# Nanobody variants against Euzebya DsrE

The site on the sulfur reduction protein DsrE from Euzebya posed a mixed chemical problem. Prolines and aliphatic side chains lay among charged residues and the exposed backbone of a loop, so a binder had to accommodate nonpolar and polar groups within a small area.

Target sequence, possibly one domain of the protein: MRTTVLLSAGDCWPLHLSALLSQKGEEVTVVLLDRGADLARPAHPSNDRVATALAAGAAVLVDTDALRRRGIPPTAVADGIKPTDIPSVGDLLVDATDKAVWL

Starting nanobody (VHH): EVQLVESGGGLVQPGGSLRLSCAASGFTLSGSYSIGWVRRAPGKGEELVAYLDTGEGLTWYADSVKGRFTISADISKNTAYLQMNSLRVEDTAVYYCARDSGGGTYSGKLVYWGQGTLVTVSS

Computed backbone of the complex, before any changes:
Amino acid sequence: MRTTVLLSAGDCWPLHLSALLSQKGEEVTVVLLDRGADLARPAHPSNDRVATALAAGAAVLVDTDALRRRGIPPTAVADGIKPTDIPSVGDLLVDATDKAVWL
Amino acid sequence: EVQLVESGGGLVQPGGSLRLSCAASGFTLSGSYSIGWVRRAPGKGEELVAYLDTGEGLTWYADSVKGRFTISADISKNTAYLQMNSLRVEDTAVYYCARDSGGGTYSGKLVYWGQGTLVTVSS
Repeated sequence: MRTTVLLSAGDCWPLHLSALLSQKGEEVTVVLLDRGADLARPAHPSNDRVATALAAGAAVLVDTDALRRRGIPPTAVADGIKPTDIPSVGDLLVDATDKAVWL
Repeated sequence: EVQLVESGGGLVQPGGSLRLSCAASGFTLSGSYSIGWVRRAPGKGEELVAYLDTGEGLTWYADSVKGRFTISADISKNTAYLQMNSLRVEDTAVYYCARDSGGGTYSGKLVYWGQGTLVTVSS
């Protein structure tokens, strides 16, 4: 099952959920939006949760417009987090997602 | 050998336009790379002003230049560009073209750098 987790509130618990789903064999993509873009900072207190989700096989993406609004250049995001944009997230949801959750 | 060579800098009046070129060799822009334009002004640090992912065409701009600057690439010429419109005195800087490592895992860190081209915005 291909699950997309849209993470906009900035809480880290959805990353734990994403790691568990990935460990159970789901194809999980986490998209960091709005306040969730703060989780892309390497110095963020929850950065180990991002690393755990990546290690479990989840993909982690961050919206570049959210990065811009928060003053984060794409060159300064934590390793393994790939920049994306809203049109590409739309394509992901339509073409490559069986279940989406917005948290 | 990866090389990036900037050109197109010069003197321009406020409100004017310039297009910077970044000729790439040792790799092809048809691959998936991060290309950035970084500027350095006297008394200021480095500022990433524009970013392009050549694989997916994703762009990013600093707030200071959004709406005025456009990054692009011409695959057939293996050249990246920075179109700079509505130039201001504070845009005066040496502009560098830079590329990421190009390894498998995305890092975002710019590793290969050109020598820079000077842009002066003055009356």

All structures and outcomes here were computed, with each mutation judged from a predicted interface and nothing measured. Each mutant was built on and compared with the incumbent, the best design up to that point. Residues are numbered sequentially along each chain, without an antibody scheme.

## 1. Y106N

Y106N, in the binder's CDR3, ranked worse than the starting design. The tyrosine had rested against target I81, K82 and P83, with a backbone-to-backbone hydrogen bond to G80. The mutant could not be placed confidently. Asparagine has the same backbone groups, so the missing ring was the likelier cause.

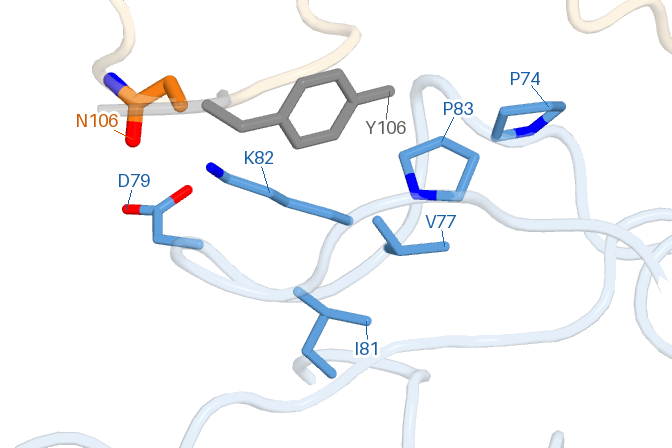
Y106N near target I81, K82 and P83, with the old side chain in gray, the new one in orange and target residues in blue. Here and below, any dashes link polar atoms that lie close in one sampled model; the text follows the consensus of the predictions, so the two can differ.

## 2. Y51V/G108Q

The model rated Y51V/G108Q less likely to bind. Binder Y51, in CDR2, had leaned on target P74, while G108, in CDR3, had only grazed target P74 and T75. No reliable pose emerged, and the cost of losing the ring could not be separated from that of adding glutamine.

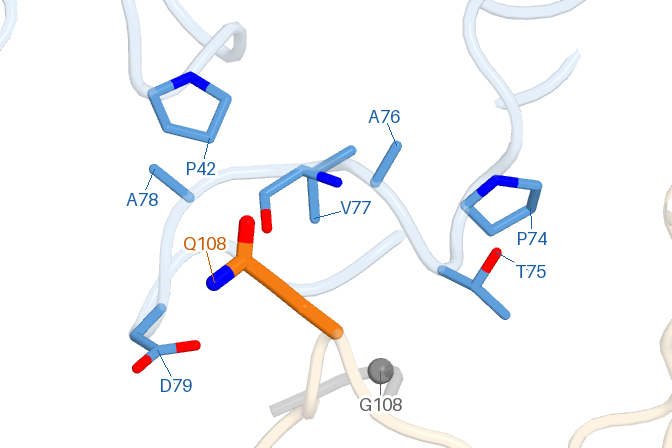
G108Q near target P74, T75 and V77, with the mutant laid onto the earlier design's pose.

## 3. Y106V

Y106V ranked worse, leaving the starting design as the incumbent. As with asparagine, the binding geometry became uncertain. Nonpolar character alone was apparently insufficient, perhaps because valine is too short to lie along target I81, K82 and P83 as tyrosine had.

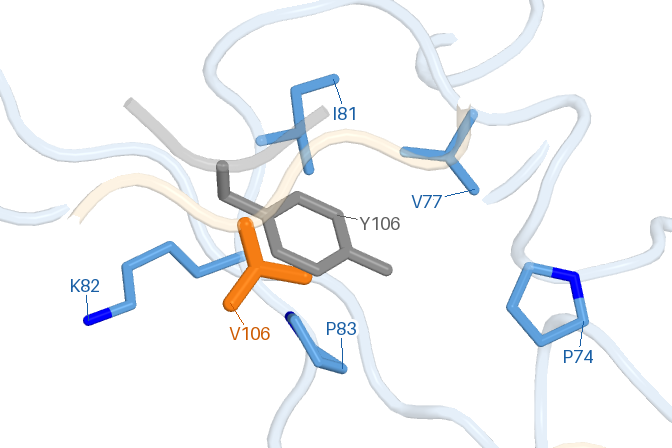
Y106V beside target I81, K82 and P83.

## 4. E56S/G108N

E56S/G108N ranked better and became the incumbent. In CDR2, the serine gave up the salt bridge from binder E56 to target K82 and found no lasting partner. Binder N108 reached where glycine could not, touching target T75, V77 and P83 and hydrogen bonding to the backbone of I81.

Binder Y51 also gained contact with target T75, while binder Y106 lost target P83. Filling the space at 108 was a plausible source of the gain, but neither mutation was tested alone.

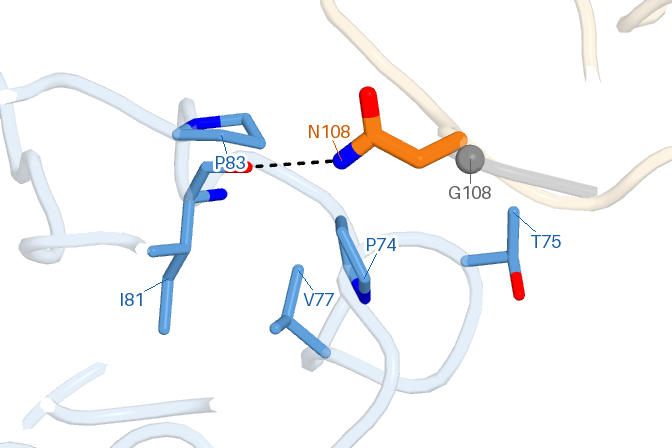
G108N among target P74, T75, V77, I81 and P83.

## 5. D100N

Adding D100N made binding more likely by the model, and the mutation was carried forward. This CDR3 position had no persistent target contact before or after. Elsewhere, binder L48 met target P74, binder N108 gained a hydrogen bond to that proline's backbone, and binder L58 lost target T64. Removing a charge may have changed how CDR3 settled, though the contacts did not directly explain the result.

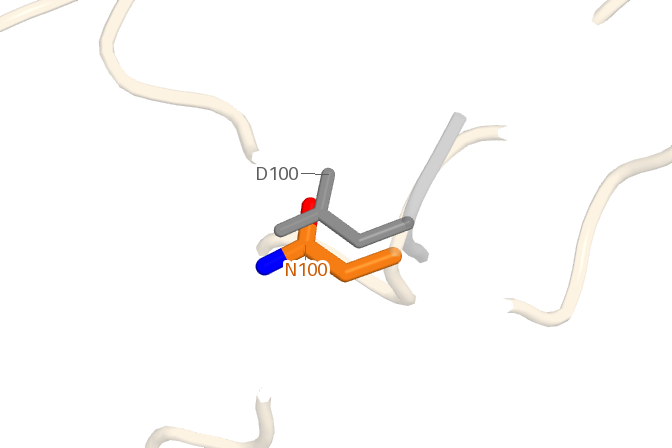
D100N, with no target residue close enough to be drawn.

## 6. L58Y

L58Y ranked far worse than the incumbent. This CDR2 leucine had fitted against target P83, T84 and D85, and with tyrosine the model found no convincing arrangement of the complex. The longer, rigid side chain and its hydroxyl may have been hard to accommodate there.

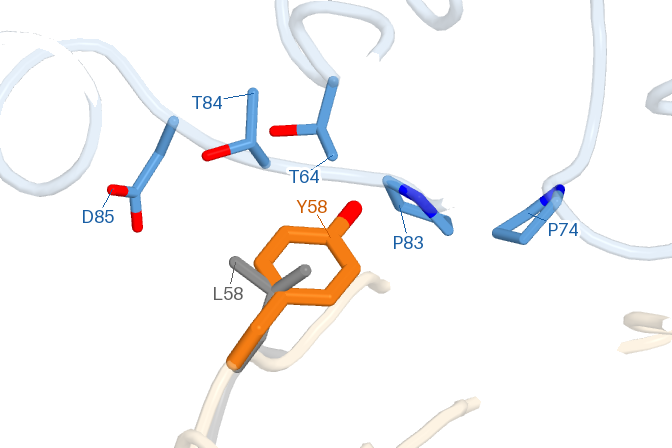
L58Y near target T64, P83, T84 and D85.

## 7. N108F

N108F ranked better, giving a new incumbent that also carried E56S/D100N. The asparagine had touched target T75 and P83 and hydrogen bonded to the P74 backbone. Phenylalanine instead lay against target V62, P74, V77, K82 and P83. Valines, prolines and the carbon chain of lysine offer a largely nonpolar surface, and covering it probably outweighed the lost hydrogen bond.

Around the ring, binder D53 reached target P83, while target D79 gained a contact from binder T105 and a salt bridge from binder K109. Binder L48, Y51 and D63 lost their packing against target P73, T75 and R68, respectively.

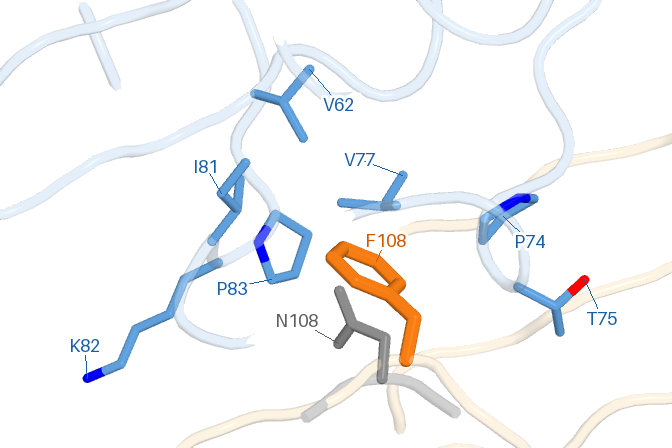
N108F among target V62, P74, V77, K82 and P83.

## 8. L58F

With L58F, predicted binding became less likely, so the leucine stayed. The ring left target P83, T84 and D85 for T64, R68 and P74. Binder Y51 regained target T75, and the backbone of binder T59 hydrogen bonded to target R68. However, binder L48, D53 and W60 lost target P74, P83 and R68, respectively. The new contacts seemed a poor exchange for those displaced.

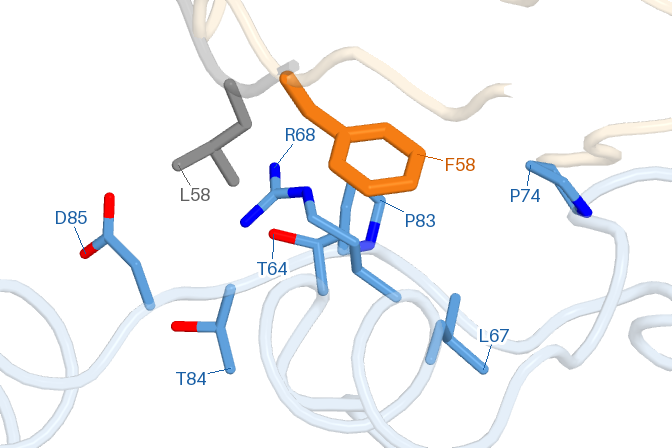
L58F with target T64, R68, P74, P83, T84 and D85.

## 9. F108H

F108H ranked far worse. Histidine kept target P74 and V77, added T75 and hydrogen bonded to the I81 backbone, but lost V62, K82 and P83. Binder L48 also parted from target P74, and binder T105 from target D79. As with asparagine, a polar side chain with a hydrogen bond appeared to be worth less here than broad nonpolar contact.

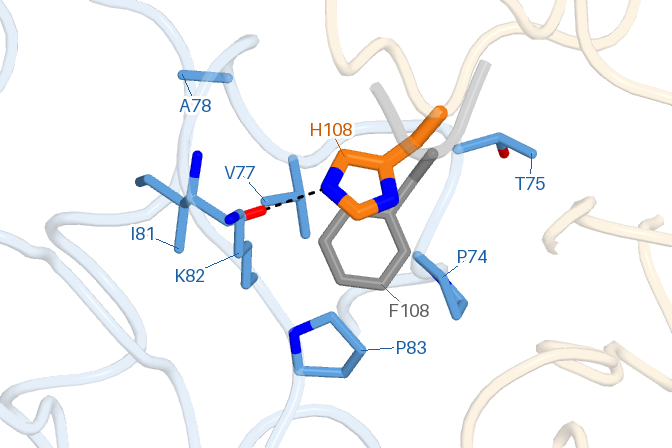
F108H near target P74, T75, V77 and I81.

## 10. Y51M

Y51M left the ranking essentially unchanged and was not kept. Methionine covered target P74 as tyrosine had, although binder F108 lost touch with target K82. The contact with this proline evidently did not require an aromatic ring.

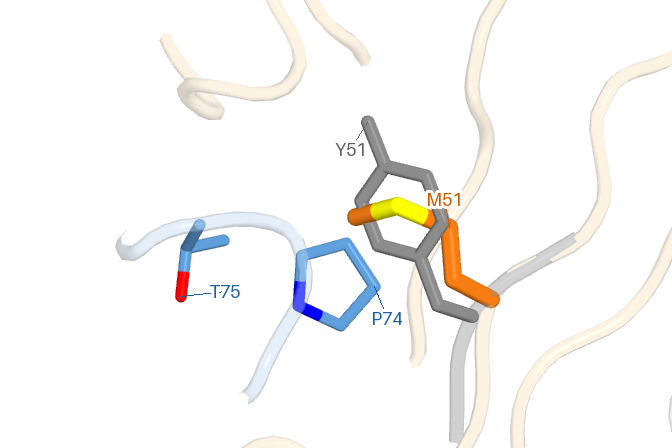
Y51M beside target P74 and T75.

## 11. Y51L/Y106E

The double mutant Y51L/Y106E was far less likely to bind, by the model. Binder L51 still touched target P74. Binder E106 kept the backbone bond to target G80 and lay against G80 and K82, but no longer covered P83. Binder T105 lost target D79.

Glutamate was the likelier culprit, since it removed a ring and brought negative charge toward a loop containing target D79. A cost from the leucine could not be excluded.

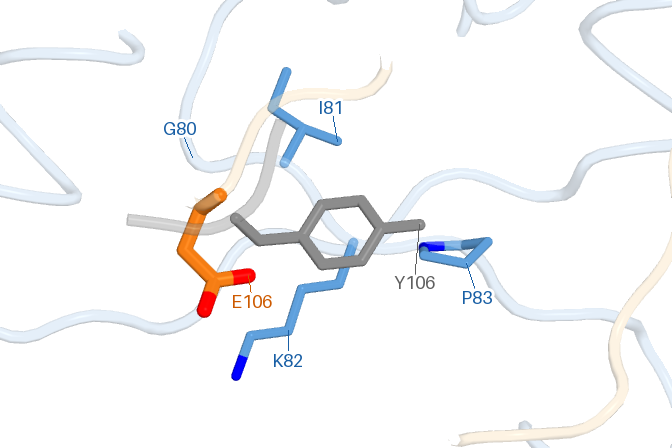
Y106E with target G80, I81, K82 and P83.

## 12. Y106F

Y106F ranked about level with the incumbent, which kept its tyrosine. Phenylalanine preserved the backbone bond to target G80 and the contacts with K82 and P83, and also touched I81. Together with the other substitutions at binder position 106, this suggested that the ring mattered and the hydroxyl was dispensable.

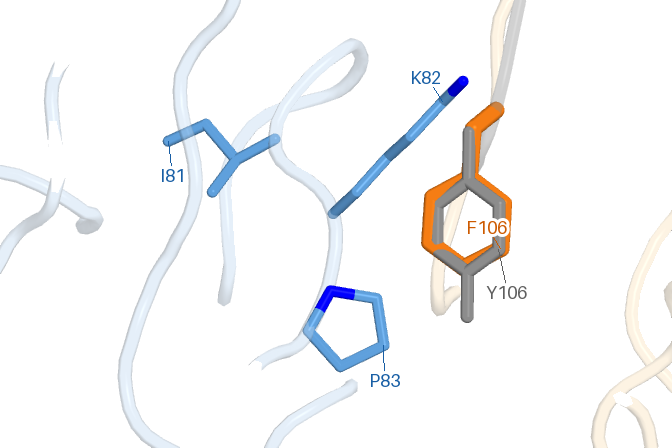
Y106F alongside target I81, K82 and P83.

## 13. Y51E/L58N

Y51E/L58N ranked far worse. Binder Y51 had covered target P74, and binder L58 had met target P83, T84 and D85, but the mutant had no dependable pose. Each mutation put a strongly polar group where a side chain had covered a proline, so either could have been responsible.

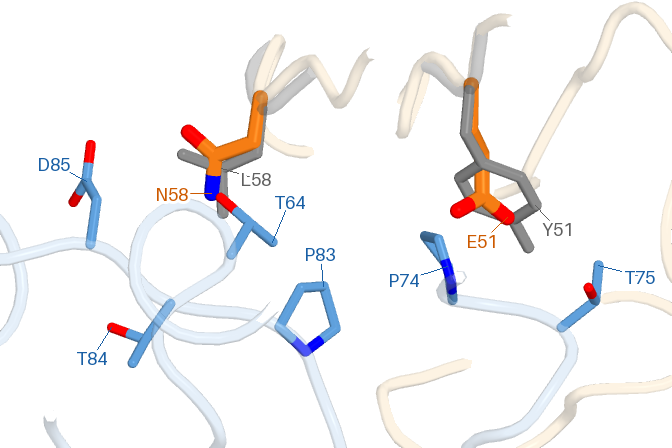
Y51E/L58N near target P74, P83, T84 and D85, with the mutant laid onto the earlier design's pose.

## 14. L58T/K109T

L58T/K109T lowered the modelled likelihood of binding. Binder T58 retained target P83 and T84 and exchanged D85 for T64. In CDR3, K109 had formed a salt bridge with target D79 and a hydrogen bond to the V77 backbone, whereas threonine merely brushed target T75 and D79. The lost polar links offered one explanation and the smaller side chain at 58 another.

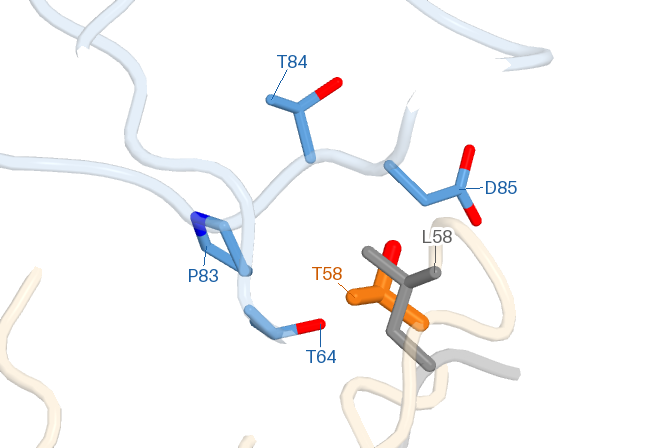
L58T beside target T64, P83, T84 and D85.

## 15. L110H

L110H ranked far worse. The CDR3 leucine had rested on target T75, and the histidine mutant could not be positioned with confidence. That modest contact hardly explained so large a drop, so the leucine may also have supported the shape of its own loop.

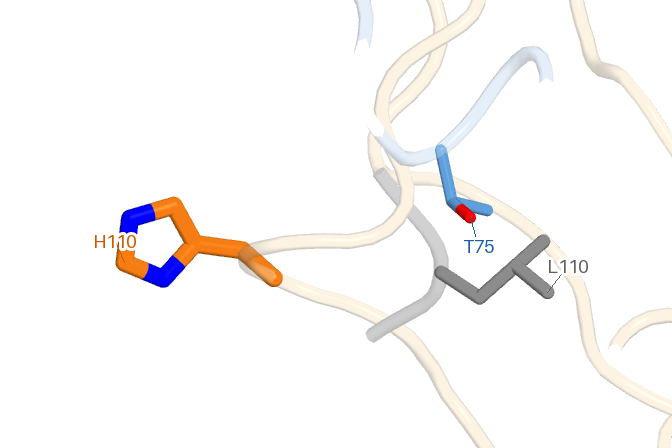
L110H near target T75, with the mutant laid onto the earlier design's pose.

## 16. D53L

D53L made no appreciable difference to the ranking, and the incumbent stood. Either side chain at this CDR2 position touched target P83. Binder Y51 regained target T75, while binder D63 lost its salt bridge with target R68. Extra nonpolar surface at 53 brought no evident benefit.

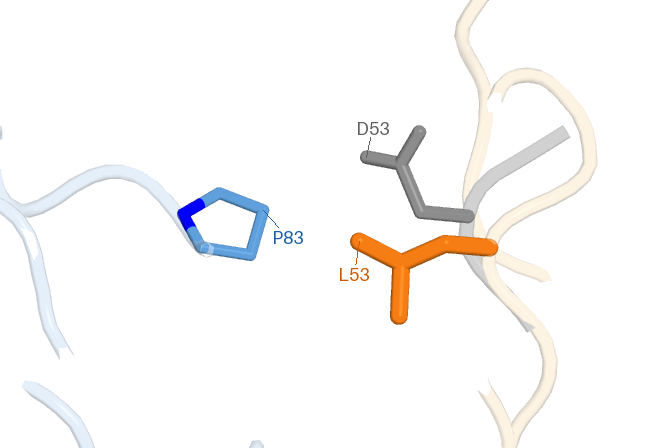
D53L next to target P83.

## The resulting design

The best design was mutant 7, which carried E56S/D100N/G108F relative to the start. It ranked far better than the starting nanobody, and its interface was predicted with confidence.

Final sequence: EVQLVESGGGLVQPGGSLRLSCAASGFTLSGSYSIGWVRRAPGKGEELVAYLDTGSGLTWYADSVKGRFTISADISKNTAYLQMNSLRVEDTAVYYCARNSGGGTYSFKLVYWGQGTLVTVSS

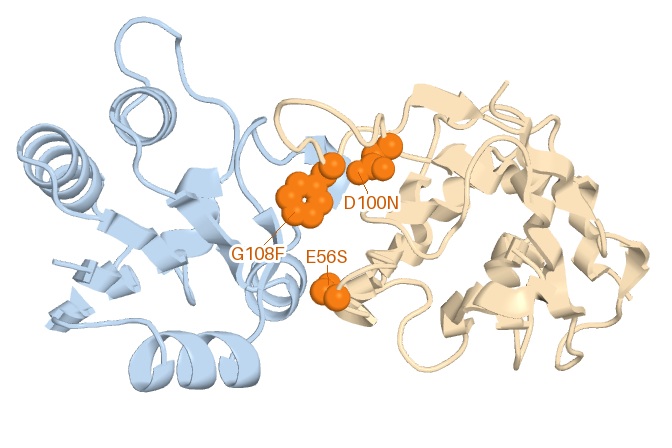
The whole final complex, with the target in pale blue, the binder in pale orange and the side chains that differ from the start as orange spheres.

## What the target wants from a binder

The predictions favored nonpolar cover over the target surface around P74 and P83. On the binder, that meant phenylalanine at 108, reaching target V62 and V77, and tyrosine or phenylalanine at 106, with its backbone bonded to target G80. Leucine was the best residue tried at binder positions 58 and 110. Position 51 accepted tyrosine or methionine, 53 accepted aspartate or leucine, and asparagine was preferred to aspartate at 100, outside the contact surface.

In the favored complex, binder W60 also spanned target L67, R68 and I72 to P74, while binder K109 and D63 formed salt bridges with target D79 and R68, respectively. None of these binder residues was mutated alone, so their individual worth remained uncertain.

The predictions argued against aromatic rings at binder position 58, small side chains at 106, histidine at 110, and trading the nonpolar ring at 108 for a hydrogen bond. Glutamate at 51 or 106, small polar residues at 58 and threonine at 109 also looked best avoided, although that evidence came only from double mutants.